# Mutations in a nanobody against a MaoC-like domain-containing protein

The target was a MaoC-like domain-containing protein from Gemmataceae.

Target sequence: MSDETLDFEELDIGREWVSGERVVLADDVGAFADLTGDRNPVHLDPEFARTTPFRRCIAHGLLGLGLAGGLVWDALPVRPVALLGLREWNFRAPIFLGDVIRTRVTVQEKELQGRGRRGVVAWRVEILSQDGRVVQEGVMTMLIPTARRVANGQTTADAA

Starting nanobody, numbered sequentially along the chain: QVQLQESGGGLVQAGGSLRLSCAASGSISRFLVMDWDRQAPGKQRELVATILSNGSTDYADSVKGRFTISRDNAKNTVYLQMNSLKPEDTAVYYCNAQELIRFYDFDRYWGQGTQVTVSS

Computed backbone of the complex, before any changes:
Amino acid sequence: MSDETLDFEELDIGREWVSGERVVLADDVGAFADLTGDRNPVHLDPEFARTTPFRRCIAHGLLGLGLAGGLVWDALPVRPVALLGLREWNFRAPIFLGDVIRTRVTVQEKELQGRGRRGVVAWRVEILSQDGRVVQEGVMTMLIPTARRVANGQTTADAA
Amino acid sequence: QVQLQESGGGLVQAGGSLRLSCAASGSISRFLVMDWDRQAPGKQRELVATILSNGSTDYADSVKGRFTISRDNAKNTVYLQMNSLKPEDTAVYYCNAQELIRFYDFDRYWGQGTQVTVSS
């Protein structure tokens, strides 16, 4: 985990960070099912899951994405203003209950928009299992503070 | 193409033990699921034990407490330790493994089987 806070201008294309670990628990899957209504038995019913190629329950794909959001937040060397979008998010492998995941986050693209007022970064995000397998990956686009806005704190008219 | 080769079968007295080995021609760390199945004459093949890539294991009720599945990634080998064997454990035992190619797309590999015969 980085111990420094950077601004938009300090992010170099290709630089990466790695999050801490998160164990994916049966309770997480149960809570996600309760919250979202997605009760597909492949996530919740061990006897049903045994009949699938996975043999065991797997986490919802979207739960994995949601957990990645938290892991990315903790890994980033910046304080994002907003998540702006997702691009080409792919589910590559299942997450079993008991798996340990982490994220690897890389600066893929960056663009200054709105006459310099918006620092937009496209982060390549990979969710990795304990064995190094990429289980999900895609791009998160975020609004990142520029040096001028960070320096002023309160000023809203800064160029960035 | 991965090849799986079982060994360790044989004839054993009831109450005895055997350890089956399943040697892979390549790295077993690539397999999401590895199973031991068995098939007795005239019976359907049944799942006996499973080990997942995360180390989780599960067993058929008929063998719980008596059989233990394990793996040694350095030797590319999966084991089935069979204790307190009973005549009803007599079967051909098959190792199989699933390699994930992409989500919901698997290649499955089977060994040739090894005979276990438990005499009363």

All structures and outcomes described here were computed predictions, not measurements.

1. The first mutation was D58Q, in CDR2. The nanobody's Asp58 had formed salt bridges with target Arg50 and Arg56 and rested against the latter. The mutation was predicted to leave binding about the same, so the starting design remained the running best. Gln58 hydrogen-bonded to Arg56, while framework Asp37 gained a salt bridge to target Arg55. These and new packing contacts nearby may have offset the lost charge pairing.

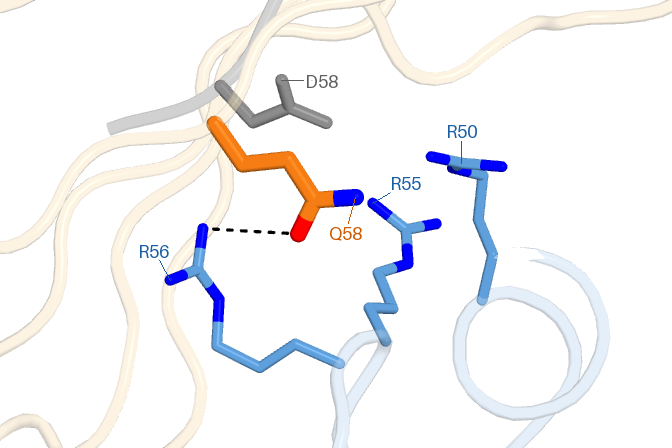
D58Q beside target Arg50, Arg55 and Arg56, with the old side chain in gray, the new one in orange and target residues in blue. Each close-up shows one of several predicted models, with close polar atoms joined by dashes; the text counts only contacts that most of the models share.

2. N54I replaced a CDR2 asparagine that hydrogen-bonded to target Asp99 and the backbone of target Leu97. The variant underperformed the running best in silico and was dropped. It could not be placed reliably on the target. Isoleucine's side chain cannot form hydrogen bonds, so the polar partners of Asn54 were probably left unsatisfied.

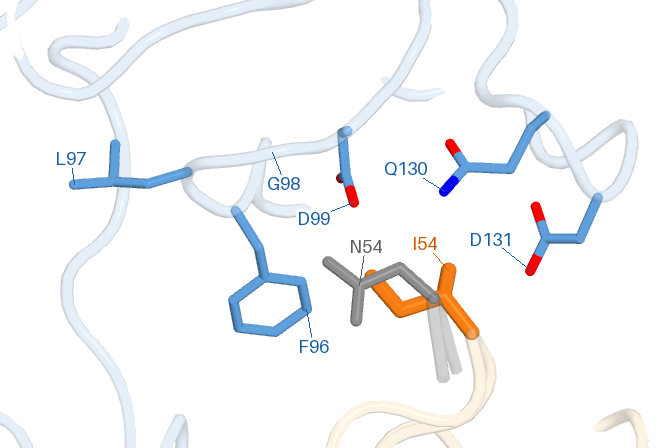
N54I with target Phe96, Leu97, Gly98, Asp99, Gln130 and Asp131.

3. T57A shortened a CDR2 residue that only grazed target Arg56. It was expected neither to help nor to hurt, and was not kept. Ala57 made the same marginal contact, suggesting that the threonine's hydroxyl contributed little.

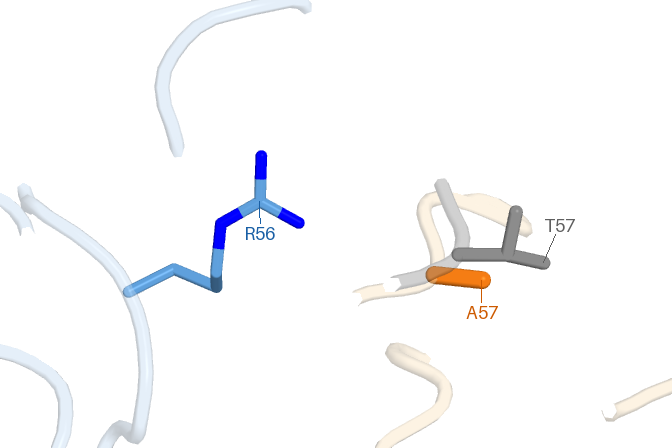
T57A next to target Arg56.

4. In CDR3, F103Q removed a ring that lay against target Phe54, Phe91, Ala93 and Pro94, at a residue whose backbone hydrogen-bonded to that of target Arg92. Predicted binding hardly changed, and Phe103 stayed. Gln103 touched Phe91 and bonded to its backbone, while the nanobody's Tyr104 gained contacts with Phe91, Arg92 and Ala93. The loop apparently compensated by using the neighboring aromatic residue.

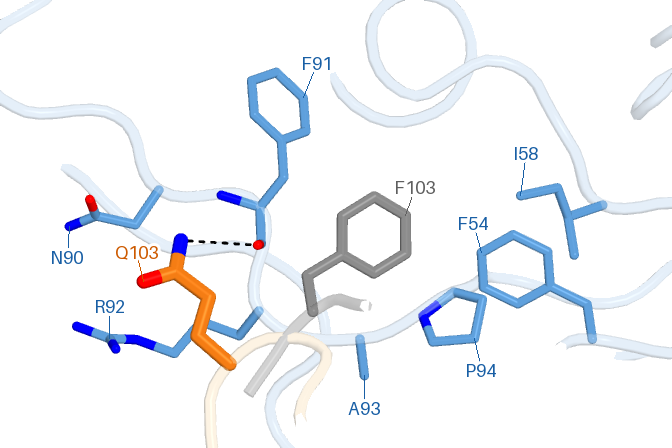
F103Q among target Phe54, Ile58, Asn90 and the stretch from Phe91 to Pro94.

5. R102K exchanged one positive side chain for another in CDR3, where Arg102 had merely brushed target Arg92. The variant performed on a par with the running best in silico and was set aside. Lys102 was equally peripheral, so arginine's guanidinium group seemed to have no special role.

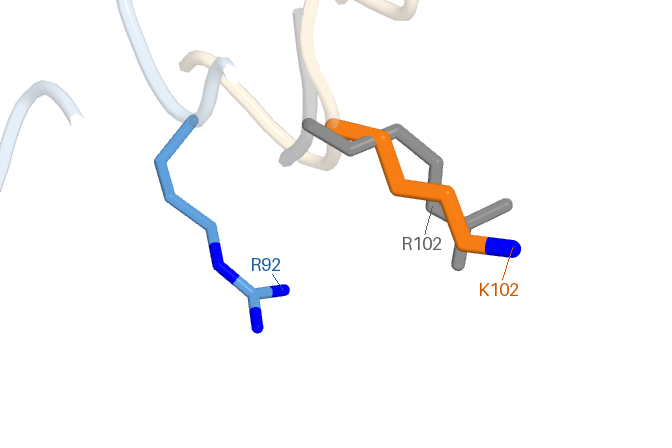
R102K near target Arg92.

6. The next step, F106I, altered a CDR3 residue resting on target Pro53 and Phe54. This mutation was predicted to strengthen binding, and the variant became the running best. Ile106 kept the contact with Phe54. Elsewhere, nanobody Val33 reached target Phe96, Thr50 met target Arg56 and Asp37 paired with target Arg55, although Phe103 lost touch with target Phe91. A more compact hydrophobic side chain may have let the whole nanobody seat more comfortably.

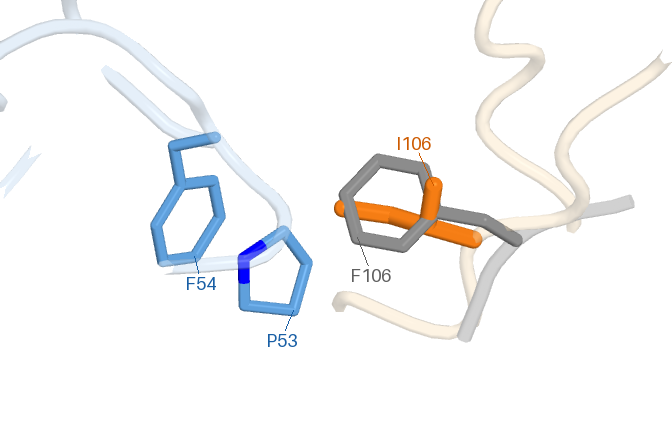
F106I against target Pro53 and Phe54.

7. I106L put an isomer in place of the isoleucine that contacted target Phe54. It was predicted to destabilize the complex severely, and Ile106 was retained. Leu106 touched both Pro53 and Phe54, but the nanobody's Tyr104 lost its packing and backbone hydrogen bond with target Arg92. Since isoleucine had fared better than both phenylalanine and leucine, shape probably mattered more than hydrophobicity alone. Its branch close to the backbone may have helped hold CDR3 in position.

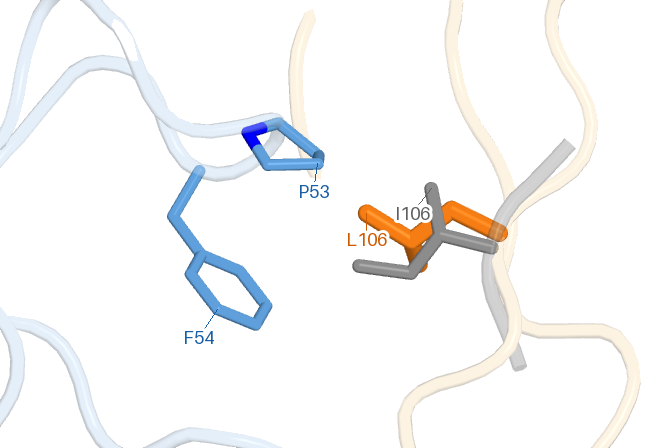
I106L alongside target Pro53 and Phe54.

8. T57D introduced a negative charge where the nanobody's threonine lightly touched target Arg56. The mutation was expected to hurt badly and was discarded. Asp57 remained at the fringe of Arg56 and formed no salt bridge, so the contacts did not explain the loss. With threonine and alanine both tolerated, a charge next to the nanobody's own Asp58 was one possible cause.

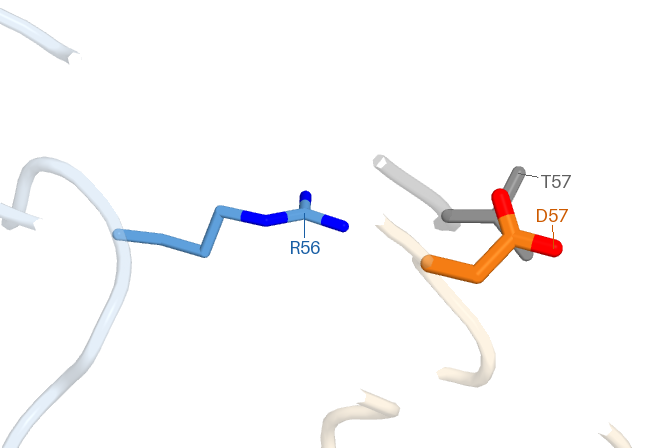
T57D next to target Arg56.

9. T50R placed a long, positive side chain in CDR2, where Thr50 sat against target Arg56. The variant fell far short of the running best in silico and was abandoned. No dependable binding arrangement emerged for it. The added arginine would probably have been crowded, and repelled by the target's Arg55 and Arg56.

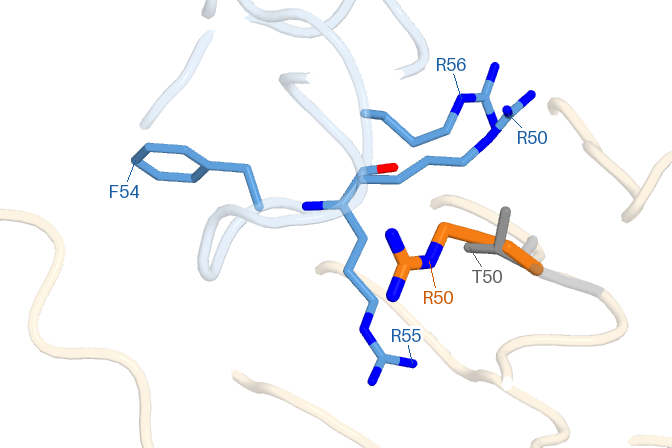
T50R laid onto the earlier design's pose, with target Arg50, Phe54, Arg55 and Arg56.

10. R102G removed the side chain of the CDR3 arginine that skimmed target Arg92. The variant outperformed the running best in silico and took its place. Gly102 itself still made little contact, but nanobody Ser53 gained a hydrogen bond to target Asp131, and Gln98 gained one to the backbone of target Phe54. Framework Lys64 also drew near the like-charged target Arg50. Because lysine at position 102 had made no difference, the benefit may have come from shedding the positive charge, or from glycine's freedom to adopt backbone angles that other residues disfavor.

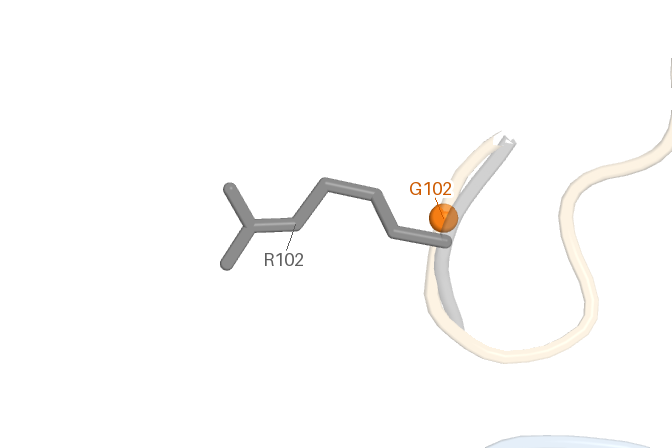
R102G, with no target residue close enough to be drawn.

11. Y104F deleted the hydroxyl from a CDR3 tyrosine that contacted target Phe54 and the stretch from Phe91 to Pro94. Tyr104 also hydrogen-bonded to the backbone of Ala93 and paired its own backbone with that of Arg92. Binding was predicted to weaken, so the tyrosine stayed. Phe104 preserved the packing and backbone pairing but lost the bond to Ala93, and nanobody Gln98 lost its contacts with target Phe54. The hydroxyl thus appeared to anchor the ring within an otherwise largely hydrophobic site.

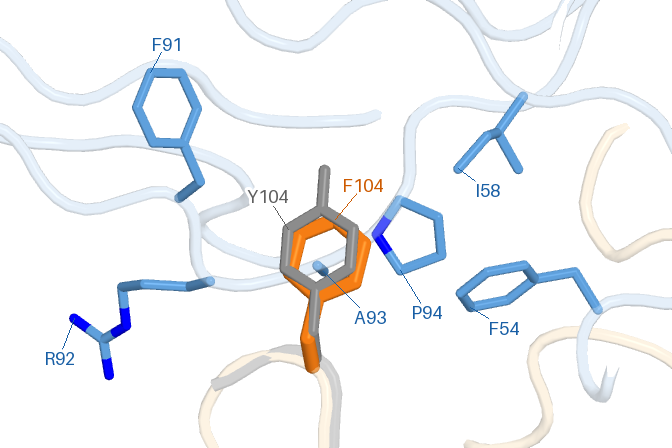
Y104F among target Phe54, Ile58, Phe91, Arg92, Ala93 and Pro94.

12. With L100K, a charged residue replaced the CDR3 leucine lying against target Ala93. The prediction was a much less stable complex, and the mutation went no further. Lys100 found no lasting partner. Although nanobody Ile101 and Phe103 picked up hydrophobic contacts, Leu32 parted from target Pro94, Ser53 from Asp131 and Asp58 from Arg56. Lysine was probably ill-suited to a nonpolar spot flanked by the target's Arg92 and Arg133.

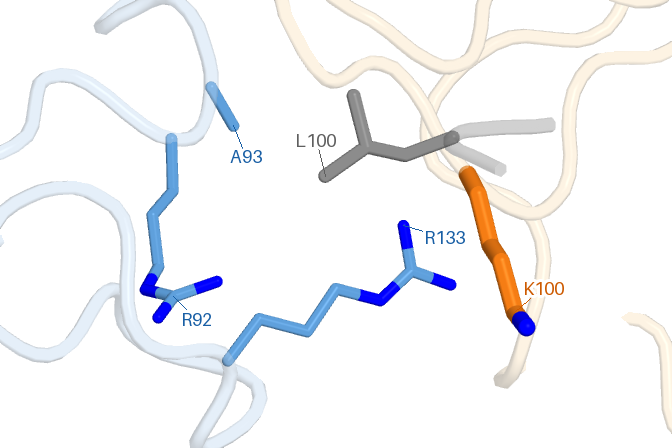
L100K near target Arg92, Ala93 and Arg133.

13. L52Y enlarged the CDR2 residue nestled against target Arg56 and Phe96. It was expected to hurt, and the running best kept Leu52. Tyr52 touched the same residues, but nanobody Ser53 lost a hydrogen bond to target Gln130, and Asn54 lost its bond to the Leu97 backbone and its contact with Gly98. The bulkier ring likely displaced the tip of CDR2 from these partners.

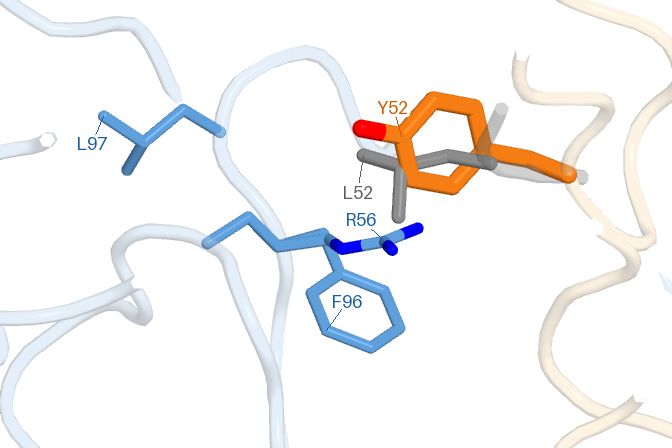
L52Y with target Arg56, Phe96 and Leu97.

14. D35G removed the nanobody aspartate, assigned to CDR1, that formed a salt bridge with target Arg55. The mutation was predicted to stabilize the complex and was carried into the running best. Gly35 had no persistent target contact. Nanobody Thr50 now lay against Arg55, while Gln98 gave up its packing against target Phe54. Arg55 still had a salt bridge to framework Asp37, so Asp35 may have been dispensable, and removing it may have made room for the arginine.

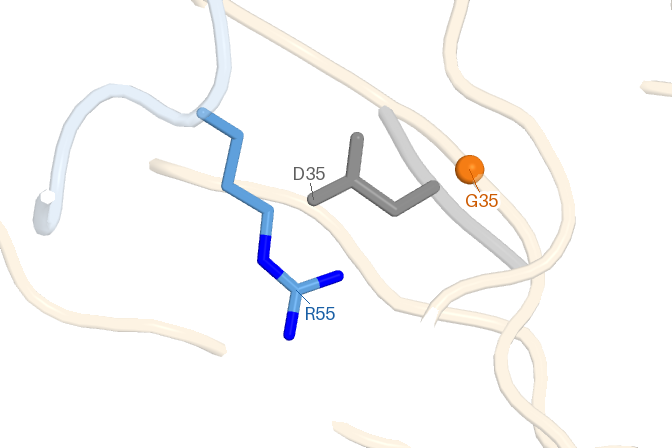
D35G beside target Arg55.

15. F103Y added a hydroxyl to the CDR3 ring, which by then rested on target Asn90 and Arg92. Predicted binding was essentially unchanged, and the mutation was not adopted. Tyr103 kept those contacts and added a hydrogen bond to Arg92. At this apparently peripheral position, the new bond may simply have replaced one with water.

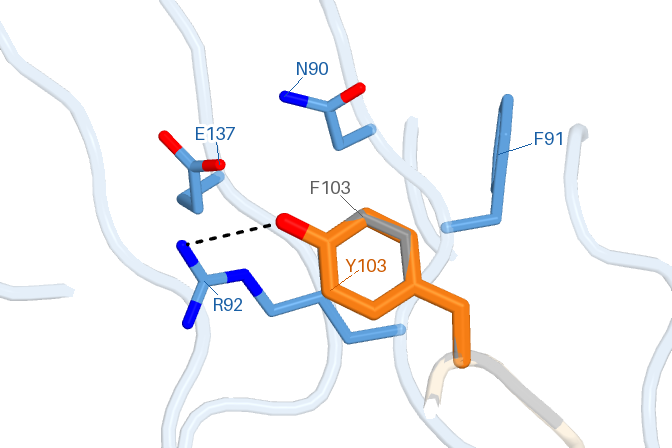
F103Y with target Asn90, Phe91, Arg92 and Glu137.

16. R30Y changed a CDR1 residue whose backbone hydrogen-bonded to target Arg133. The variant roughly matched the running best in silico, so Arg30 remained. Tyr30 made the same backbone bond, which probably explained why the side chain mattered so little.

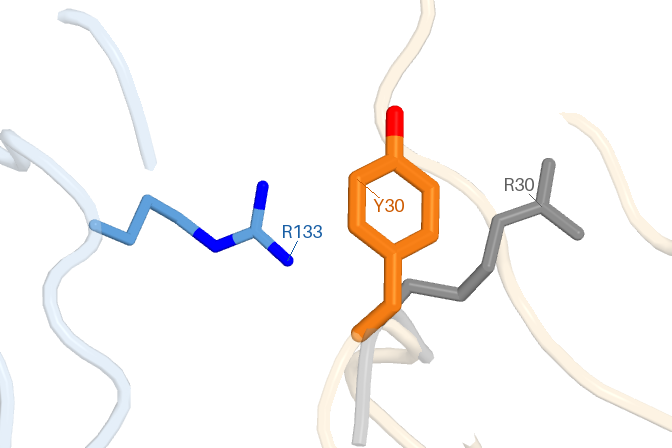
R30Y next to target Arg133.

The best design overall came from step 14 and combined F106I, R102G and D35G. It far outperformed the starting nanobody in silico, and its interface was predicted with confidence.

Final nanobody: QVQLQESGGGLVQAGGSLRLSCAASGSISRFLVMGWDRQAPGKQRELVATILSNGSTDYADSVKGRFTISRDNAKNTVYLQMNSLKPEDTAVYYCNAQELIGFYDIDRYWGQGTQVTVSS

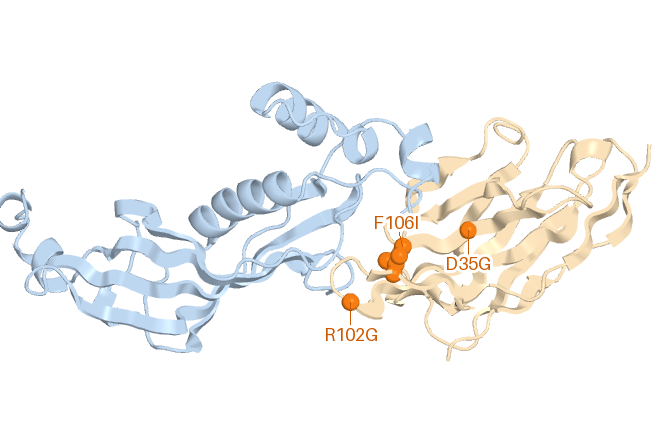
The final complex, with the target in pale blue, the nanobody in pale orange and the side chains that differ from the start as orange spheres.

Against this target, the predictions favored a closely fitted CDR3. They preferred tyrosine at nanobody position 104, with its ring against target Phe54 and Phe91 to Pro94 and a hydrogen bond to the Ala93 backbone. They also preferred isoleucine at 106 beside target Pro53 and Phe54, nonpolar leucine at 100 against target Ala93, and glycine at 102. In CDR2, they favored leucine at 52 against target Arg56 and Phe96, and asparagine at 54 to bond with target Leu97 and Asp99. Near target Arg55, the preferred arrangement was glycine at nanobody position 35 and threonine at 50, with Asp37 supplying the counter-charge.

Nanobody positions 30, 58 and 103 tolerated the substitutions tried, and 57 accepted alanine. The predictions argued against positive charge at 50 or 100, aspartate at 57, a bulky ring at 52, a hydrophobic replacement for Asn54, and even the conservative swaps to phenylalanine at 104 and leucine at 106.